Scientist: How does a binder cover a greasy stretch of helices while satisfying the charged side chains around it? That is the problem at this site on a trafficking protein particle complex subunit from Hexapoda.

The target sequence is: MSNSELLTLTYGALVSQMLRDFENVEDVNKQLERIGYNMGMRLIEDFLSRTNSPRCLDMRETADKIQLAFRMYLNVQPTISNWAASGDEFSLIFDSNPLTEFVELPQDYQQLRYSSIICGCIRGALEMVQLEVQCWFTQDQLKGDASTEIRVKFVRRLEDAVPAGED

The starting minibinder, 87 residues long, is: MTSMERLRELYKQLRILFRSTPKGDGEKRFMVAFMISYLEEYLIENDPDFDPDDFDFKLPPNLEEIIKEILRELLKDSPIKGLYERL

Folding the sequences together gives this model.
């Protein structure tokens, strides 16, 4: 079994358990993003130690580091595009999503944001380096869209963040 | 050992596995980080004795087999299709 298959199976198994534990799908969506947020706080420490990366000065450097993180942890390279004129918002466009390989959602679960852990991870990781962002899907291949697209929008720089290394 | 004690032990073991996973296994590190974060949320909610900072134990020799058995149980009868057949 490949690491990619094990990841897909592990993710699906834990989502399946959340669907059993929660009475409605929106609570699962919220839990996935919360888990992703805490996970991102853990992963950013690992990312910085492995890449020896300096703190990002702007959103273009931030987008490049996010792209590198996707190559490191999910073995995919999203395209960075659709920059807002202000430079504070951009898209990550994916040809494939490793979390959804082999996955078929029943029609009853179309409200499930299956991959929302990814947005949680981006938000949690960036918050640990004093960058507050909003992160959301605008297209999702699991729901029949032609591609998968995540928007990332800068909100503000945080001055009083807790130091990294909370694990 | 009670069920909650077993989960606390699994959590600690996964914390060690995360730190010992080689750089080239980024997908494995992602998977382990997800399991840690999932268990952490569950244990905070359901175990008044859980302390995520209590970290003092050895890595068990059979953790991978334990994980695979858990995945099989969780994917059995899952409404998410396409996954159980891959085990």
């Amino acid at each position: 079994m490949s690491n990619s298959e094990l990841l897909t199976l592990t993710y699906g198994a834990l989502v399946s358990q959340m669907l059993r534990d929660f009475e409605n799908v929106e609570d699962v969506n919220k839990q996935l993003e919360r888990i992703g947020y805490n996970m991102g706080m853990r992963l950013i420490e690992d990312f910085l130690s492995r890449t020896n990366s300096p703190r990002c000065l702007d959103m273009r450097e931030t987008a490049d580091k996010i792209q590198l993180a996707f190559r490191m942890y999910l073995n995919v390279q999203p395209t960075i595009s659709n920059w807002a004129a202000s430079g504070d918002e951009f898209s990550l466009i994916f040809d494939s999503n490793p979390l959804t390989e082999f996955v078929e959602l029943p029609q009853d679960y179309q409200q499930l944001r299956y991959s929302s852990i990814i947005c949680g991870c981006i938000r949690g990781a960036l918050e640990m380096v004093q960058l507050e962002v909003q992160c959301w899907f605008t297209q999702d291949q699991l729901k029949g869209d032609a591609s998968t697209e995540i928007r990332v929008k800068f909100v503000r720089r945080l001055e009083d963040a807790v130091p990294a290394g909370e694990d | 050992m009670t069920s909650m004690e077993r989960l606390r032990e699994l959590y600690k073991q996964l914390r060690i596995l995360f730190r010992s996973t080689p750089k080239g296994d980024g997908e494995k590190r992602f998977m382990v980080a997800f399991m840690i974060s999932y268990l952490e949320e569950y244990l905070i909610e359901n175990d008044p004795d859980f302390d995520p900072d209590d970290f003092d134990f050895k890595l068990p020799p059979n953790l991978e087999e334990i994980i695979k058995e858990i995945l099989r149980e969780l994917l059995k009868d899952s409404p998410i299709k396409g996954l159980y057949e891959r085990l």

Colleague: The structures and binding outcomes here are all computed, and none is measured. At the start, the binder's second helix lays Phe30, Phe34 and Tyr38 across a hydrophobic surface that includes target Leu7, Leu14 and Met39, with target Arg34, Arg42 and Arg50 nearby. The binder's third helix and tail extend the interface to target Ala13, Phe102 and Tyr114.

Scientist: Take the binder edits Ser78→Gln/Ile80→Tyr/Gly82→Ile: keep or toss, binding-wise?

Colleague: Either, since predicted binding is about the same. In the tail, Gln78 hydrogen-bonds to target Gln17 and Arg20 instead of Ser16. Tyr80 rests on target Arg20, giving up isoleucine's contacts with Val15, Leu19 and Tyr114, and Ile82 finds no steady partner. The exchanges may offset one another. The starting design stays.

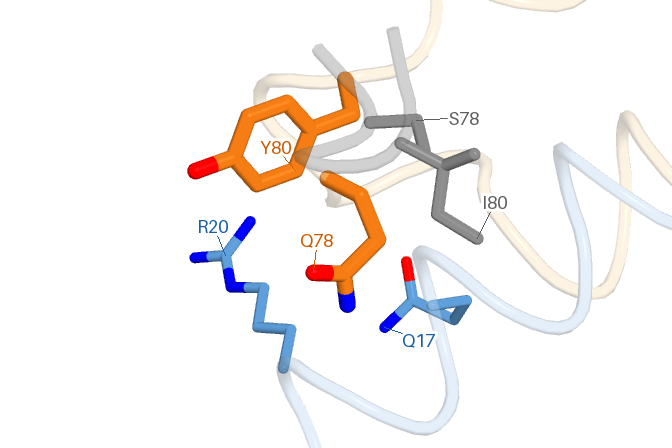
Ile80→Tyr and Ser78→Gln, with the old binder laid onto the new pose, old side chains in gray, new ones in orange, and target Gln17 and Arg20 in blue. The close-ups each come from a single predicted structure, whose polar contacts are dashed; the text follows the consensus of the predictions, so the two can differ.

Scientist: Tell me whether Leu75→Tyr affects binding.

Colleague: It doesn't appear to in the predictions. This third-helix position trades target Leu9 and Ala13 for Leu14 and Gln17, and the binder shifts its pose. The larger ring seems to be accommodated without benefit, so the edit isn't kept.

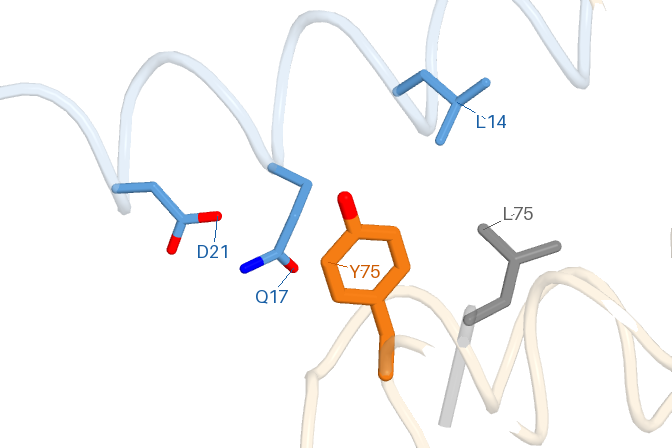
Leu75→Tyr with target Leu14, Gln17 and Asp21, the old binder overlaid on the new pose.

Scientist: Where does the Tyr38→Trp variant stand relative to the best design so far?

Colleague: Far ahead in predicted binding. Tyrosine at this second-helix position touches target Leu14, Met18 and Ile35. Tryptophan settles among target Leu7, Thr10, Tyr11, Leu14, Met39, Leu99 and Ile117, a largely nonpolar pocket that plausibly suits an aromatic ring without tyrosine's hydroxyl. The pose also shifts: binder Ser3 and Leu7 reach target Gln17, while binder Phe18 leaves target Arg42 and Leu43. The gain may therefore reflect the whole rearrangement. Trp38 is carried forward.

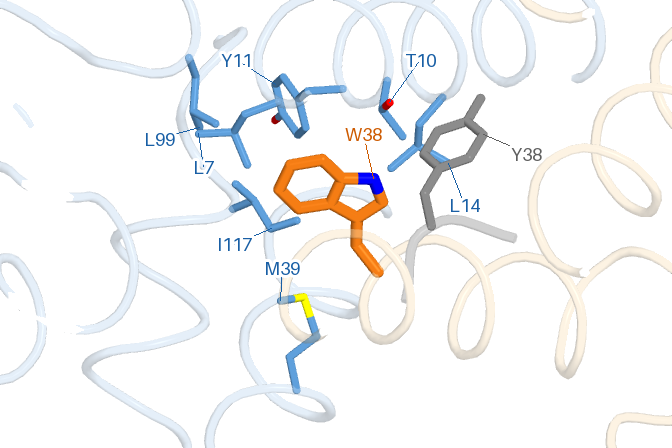
Tyr38→Trp with target Leu7, Tyr11, Met39, Leu99 and Ile117, the old binder overlaid on the new pose.

Scientist: Tell me if Phe18→Tyr/Phe30→Asp/Ser37→Asp compromises binding.

Colleague: It doesn't; it strengthens predicted binding. On the second helix, Phe30 lies against target Arg50, Met72 and Tyr73, whereas Asp30 forms a salt bridge with that arginine and still touches the tyrosine. Asp37 swaps serine's contact with target Met39 for a salt bridge to Arg42. Position 18 has no steady contact before or after. Pairing acids with arginines is a plausible explanation, but no single edit can take the credit. All three join Trp38 in the best design so far.

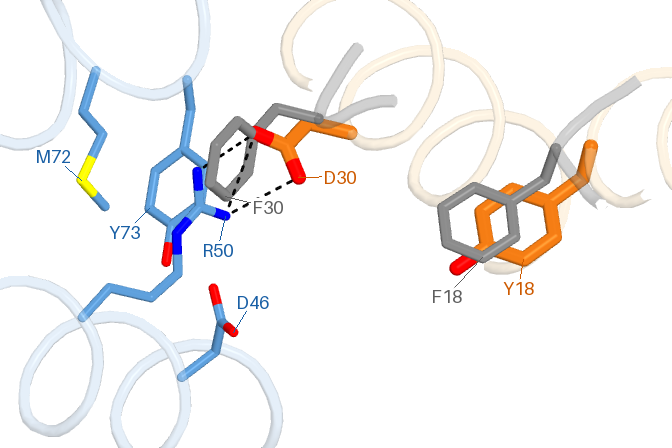
Phe30→Asp and Phe18→Tyr with target Asp46, Arg50, Met72 and Tyr73.

Scientist: Does Tyr42→Glu/Lys68→Arg/Leu87→Pro make this a weaker binder?

Colleague: Yes, it is predicted to be weaker. Binder Tyr42, on the second helix, covers target Leu14, Met18, Phe22, Gln31 and Ile35 and hydrogen-bonds to Asp21. Glutamate keeps only the first two contacts and brings a negative charge close to that aspartate. At the tail's end, Pro87 loses leucine's packing against target Leu9. Arg68 adds a salt bridge to target Glu5, apparently too little to compensate. The blame can't be divided, and none is kept.

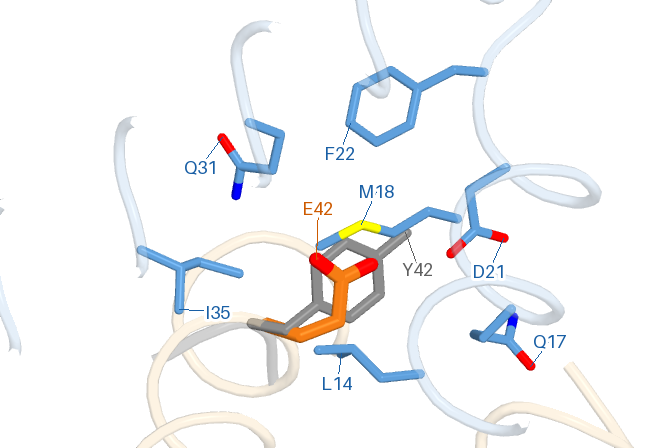
Tyr42→Glu with target Leu14, Met18, Asp21, Phe22, Gln31 and Ile35.

Scientist: Gln13→Arg/Asp37→Gly/Trp38→Phe: keep or toss?

Colleague: Either; modelled binding is essentially unaffected. Phe38 retains tryptophan's contacts with target Tyr11, Met39 and Ile117, suggesting that a smaller aromatic ring can serve in the pocket. Gly37 gives up the salt bridge to target Arg42, so that pairing looks dispensable here. Position 13 stays off the interface. The best design so far stands.

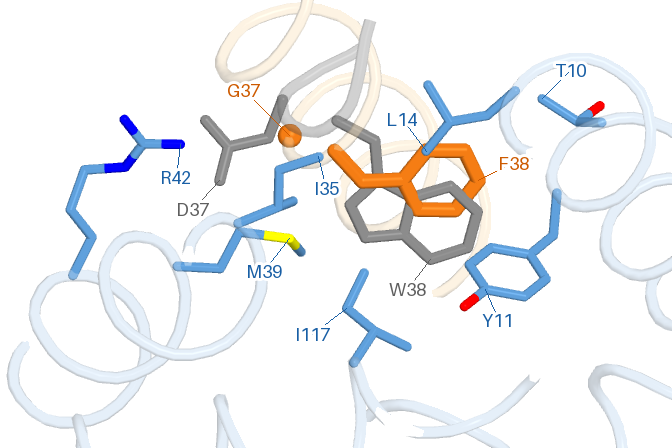
Trp38→Phe and Asp37→Gly with target Tyr11, Leu14, Met39, Arg42 and Ile117.

Scientist: Tell me whether Asp30→Asn/Phe34→Val/Glu45→Lys affects binding.

Colleague: Not appreciably, by prediction. All three sit on the second helix. Asn30 replaces the salt bridge to target Arg50 with a hydrogen bond and adds another to the backbone of Met72. Val34 keeps target Met39 and Tyr73 but loses Leu43 and Leu74. Lys45 turns a salt bridge with target Arg34 into a meeting of like charges, while bonding to the backbone of target Asp167. The new bonds may cover the losses. Nothing is carried forward.

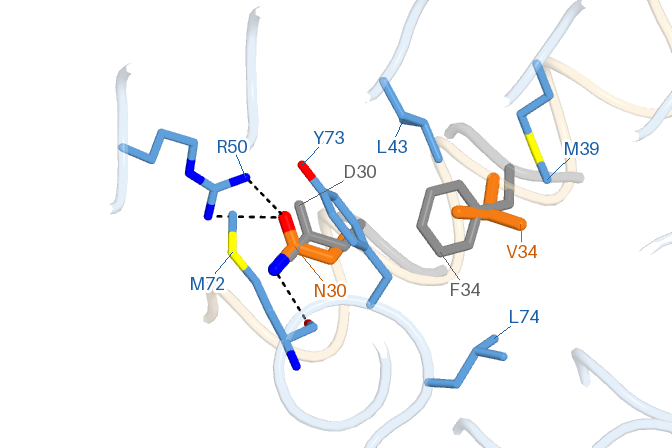
Phe34→Val and Asp30→Asn with target Met39, Leu43, Arg50, Met72, Tyr73 and Leu74.

Scientist: Where does Met4→Arg/Trp38→Phe/Arg86→Gln stand?

Colleague: Level with the best design so far in computed binding, so it isn't adopted. Arg4 makes a salt bridge with target Asp21, which methionine only grazes. Gln86 loses the bridge to target Glu5 but stays against Phe102. Phe38 again occupies the pocket, supporting the idea that tryptophan's full bulk isn't required.

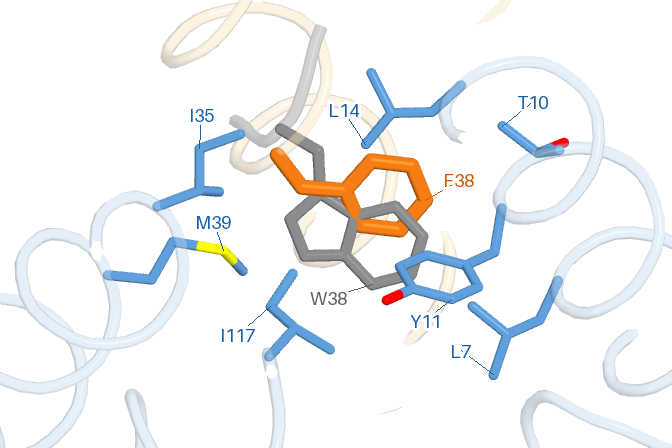
Trp38→Phe with target Leu7, Thr10, Tyr11, Leu14, Met39 and Ile117.

Scientist: Tell me if Leu7→Lys/Phe34→Ile/Leu83→Val compromises binding.

Colleague: No, predicted binding is intact. Of their former target partners, Ile34 keeps only Tyr73, and Val83, in the tail, only Phe102. On the first helix, Lys7 preserves the packing against target Gln17, hydrogen-bonds to it and forms a salt bridge with target Asp21. Those polar gains may balance the thinner packing. The edits are left behind.

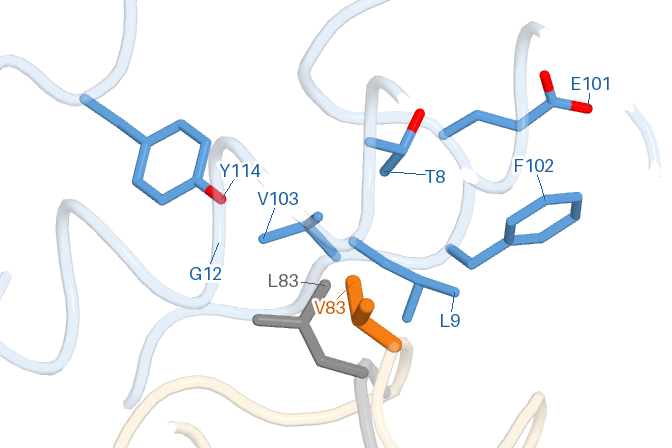
Leu83→Val with target Thr8, Leu9, Gly12, Phe102 and Val103.

Scientist: Does Asn46→Trp weaken the binder?

Colleague: No, expected binding is unchanged. Late in the second helix, asparagine just brushes target Phe22 and Gln31. Tryptophan lies against both and hydrogen-bonds to the glutamine, but binder Tyr42 loses target Gln31 and binder Glu45 loses its salt bridge. The added bulk seems merely to redistribute contacts, and Asn46 stays.

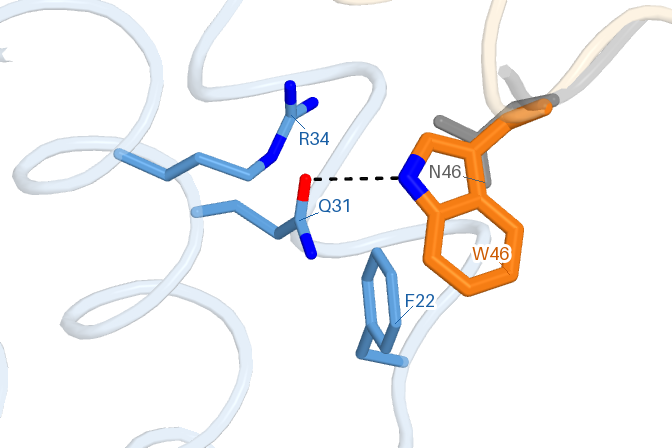
Asn46→Trp with target Phe22, Gln31 and Arg34.

Scientist: Leu14→Phe on the binder: keep or toss?

Colleague: Either, as predicted binding hardly moves. The ring reaches from the first helix to target Leu6 and Thr10, which leucine scarcely meets. Several second-helix contacts drop away, including Trp38 against target Ile35, perhaps cancelling the gain. The leucine is retained.

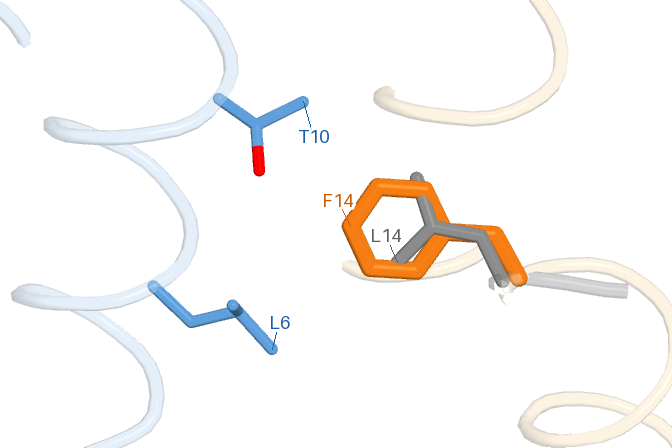
Leu14→Phe with target Leu6 and Thr10.

Scientist: Tell me whether Ser3→Glu affects binding.

Colleague: It doesn't appear to in the model. Near the start of the first helix, glutamate stays against target Arg20 but loses serine's hydrogen bond to Gln17. No salt bridge forms, so putting an acid beside an arginine doesn't guarantee one. Ser3 stays.

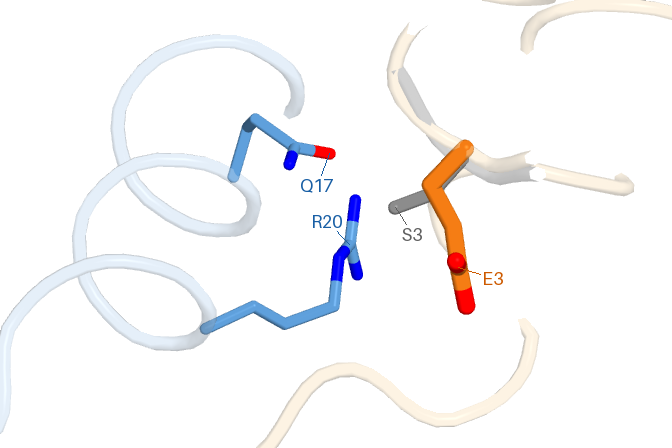
Ser3→Glu with target Gln17 and Arg20.

Scientist: How does Lys81→His compare with the best design so far?

Colleague: They are level in predicted binding. This tail position makes a backbone-to-backbone hydrogen bond with target Glu104, which survives the edit and probably depends little on the side chain. Histidine also touches target Pro106, without evident benefit, so Lys81 remains.

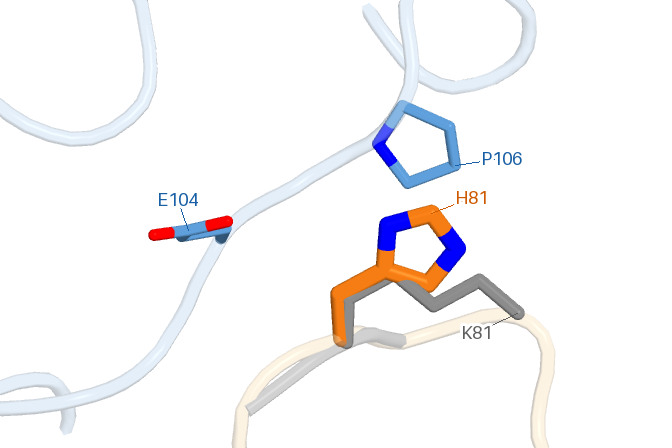
Lys81→His with target Glu104 and Pro106.

Scientist: Tell me if Glu45→Val compromises binding.

Colleague: No, computed binding holds. Valine loses the salt bridge to target Arg34 and hardly reaches that residue. As a lone edit, it suggests that the bridge adds little, perhaps because binder Glu41 also pairs with that arginine. With nothing gained, Glu45 stays.

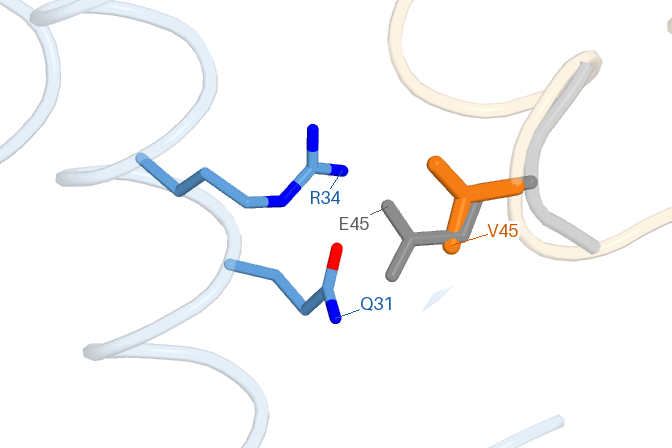
Glu45→Val with target Gln31 and Arg34.

Scientist: Does Glu41→Asp make it a weaker binder?

Colleague: No, binding is predicted to be much the same. The shorter acid on the second helix loses the salt bridges to target Arg34 and Arg42, but still touches Ile35 and hydrogen-bonds to Asn38. Charge pairs often yield little where water competes for them, which may apply here. The edit isn't kept.

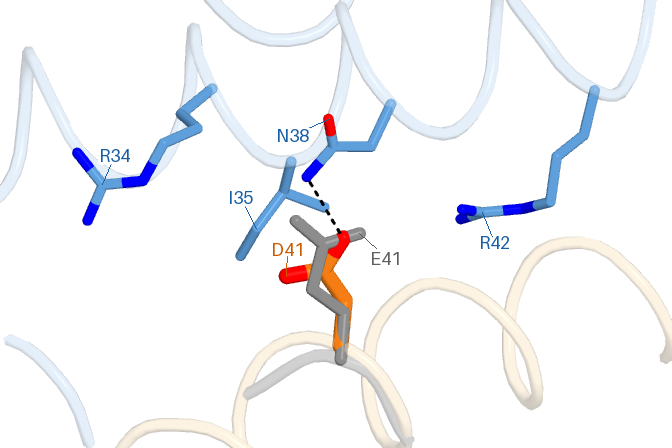
Glu41→Asp with target Arg34, Ile35, Asn38 and Arg42.

Scientist: Asp30→Phe/Met35→Gln/Glu41→Gln: keep or toss?

Colleague: Either; predicted binding is about equal. Phe30 packs against target Arg50 in place of the salt bridge. Gln35 keeps methionine's contacts with target Leu6, Leu7 and Thr10, adding a hydrogen bond to the threonine. Gln41 loses its salt bridges but hydrogen-bonds to target Asn38 and the backbone of Ile35. Neutral contacts can apparently stand in for charged ones in this combination. The best design so far is unchanged.

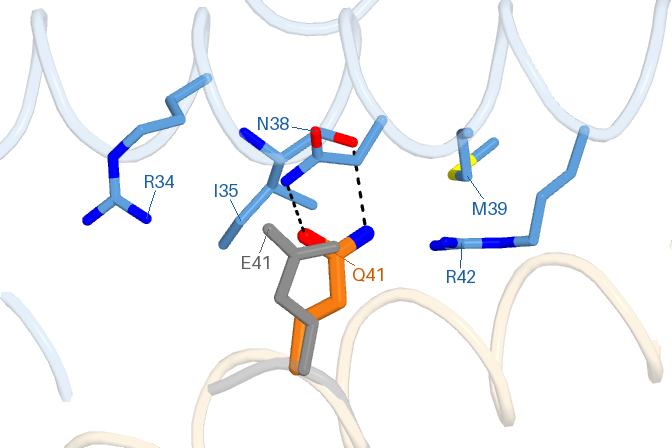
Glu41→Gln with target Arg34, Ile35, Asn38, Met39 and Arg42.

Scientist: Tell me whether Leu17→Gly/Glu45→Ala/Leu75→Arg affects binding.

Colleague: It seems to: predicted binding weakens. Leu75 rests on target Ala13, whereas arginine finds no steady contact, and binder Leu74 loses that alanine too. Gly17 gives up a faint contact with target Leu6 and could loosen the first helix. Ala45 loses the bridge to target Arg34, but valine does so harmlessly, which points toward the other two edits without separating them. None is kept.

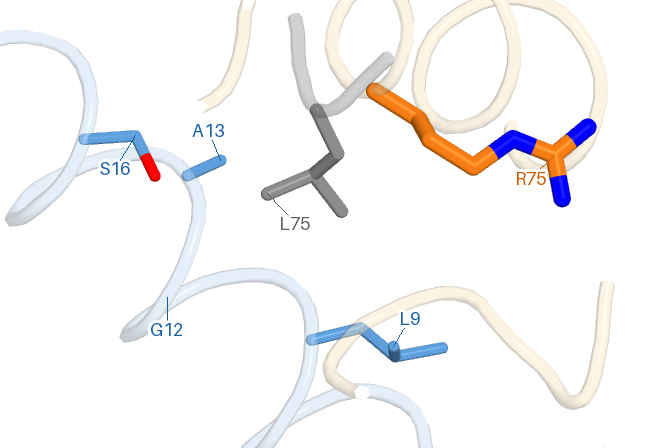
Leu75→Arg with target Leu9, Gly12, Ala13 and Ser16.

Scientist: Which design is best overall?

Colleague: The one carrying Phe18→Tyr/Phe30→Asp/Ser37→Asp/Tyr38→Trp. Its predicted binding is far better than the starting design's, and its interface is modelled with confidence.

Its sequence is: MTSMERLRELYKQLRILYRSTPKGDGEKRDMVAFMIDWLEEYLIENDPDFDPDDFDFKLPPNLEEIIKEILRELLKDSPIKGLYERL

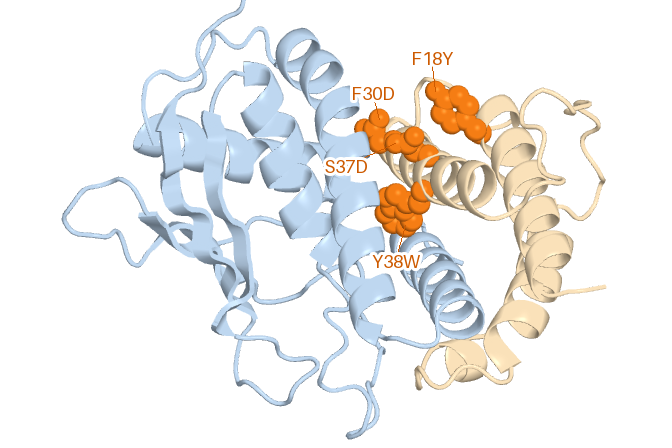
The whole final complex, with the target in pale blue, the binder in pale orange and the side chains that differ from the start as orange spheres.

Scientist: So what does this target want from a binder?

Colleague: Above all, the predictions favor an aromatic ring at binder position 38, seated among target Tyr11, Met39 and Ile117. Tryptophan does far better than tyrosine, and phenylalanine holds level with tryptophan in combined variants. They also favor keeping Tyr42 over target Leu14, Met18 and Phe22, and an uncharged, bulky residue such as leucine or tyrosine at binder position 75, though the losses behind both inferences involve several edits.

Acids at binder positions 30 and 37, facing target Arg50 and Arg42, belong to a favored combination, yet each can be replaced alongside other edits. Binder position 34 likewise accepts smaller hydrophobic side chains, and positions 41 and 45 can do without their salt bridges. Extra contacts from binder positions 14, 46 or 81 bring no predicted gain. The changes to avoid are those found in the variants predicted to be weaker: an acid at position 42 beside target Asp21, arginine at position 75 near target Ala13, and possibly glycine at binder position 17 or proline at 87.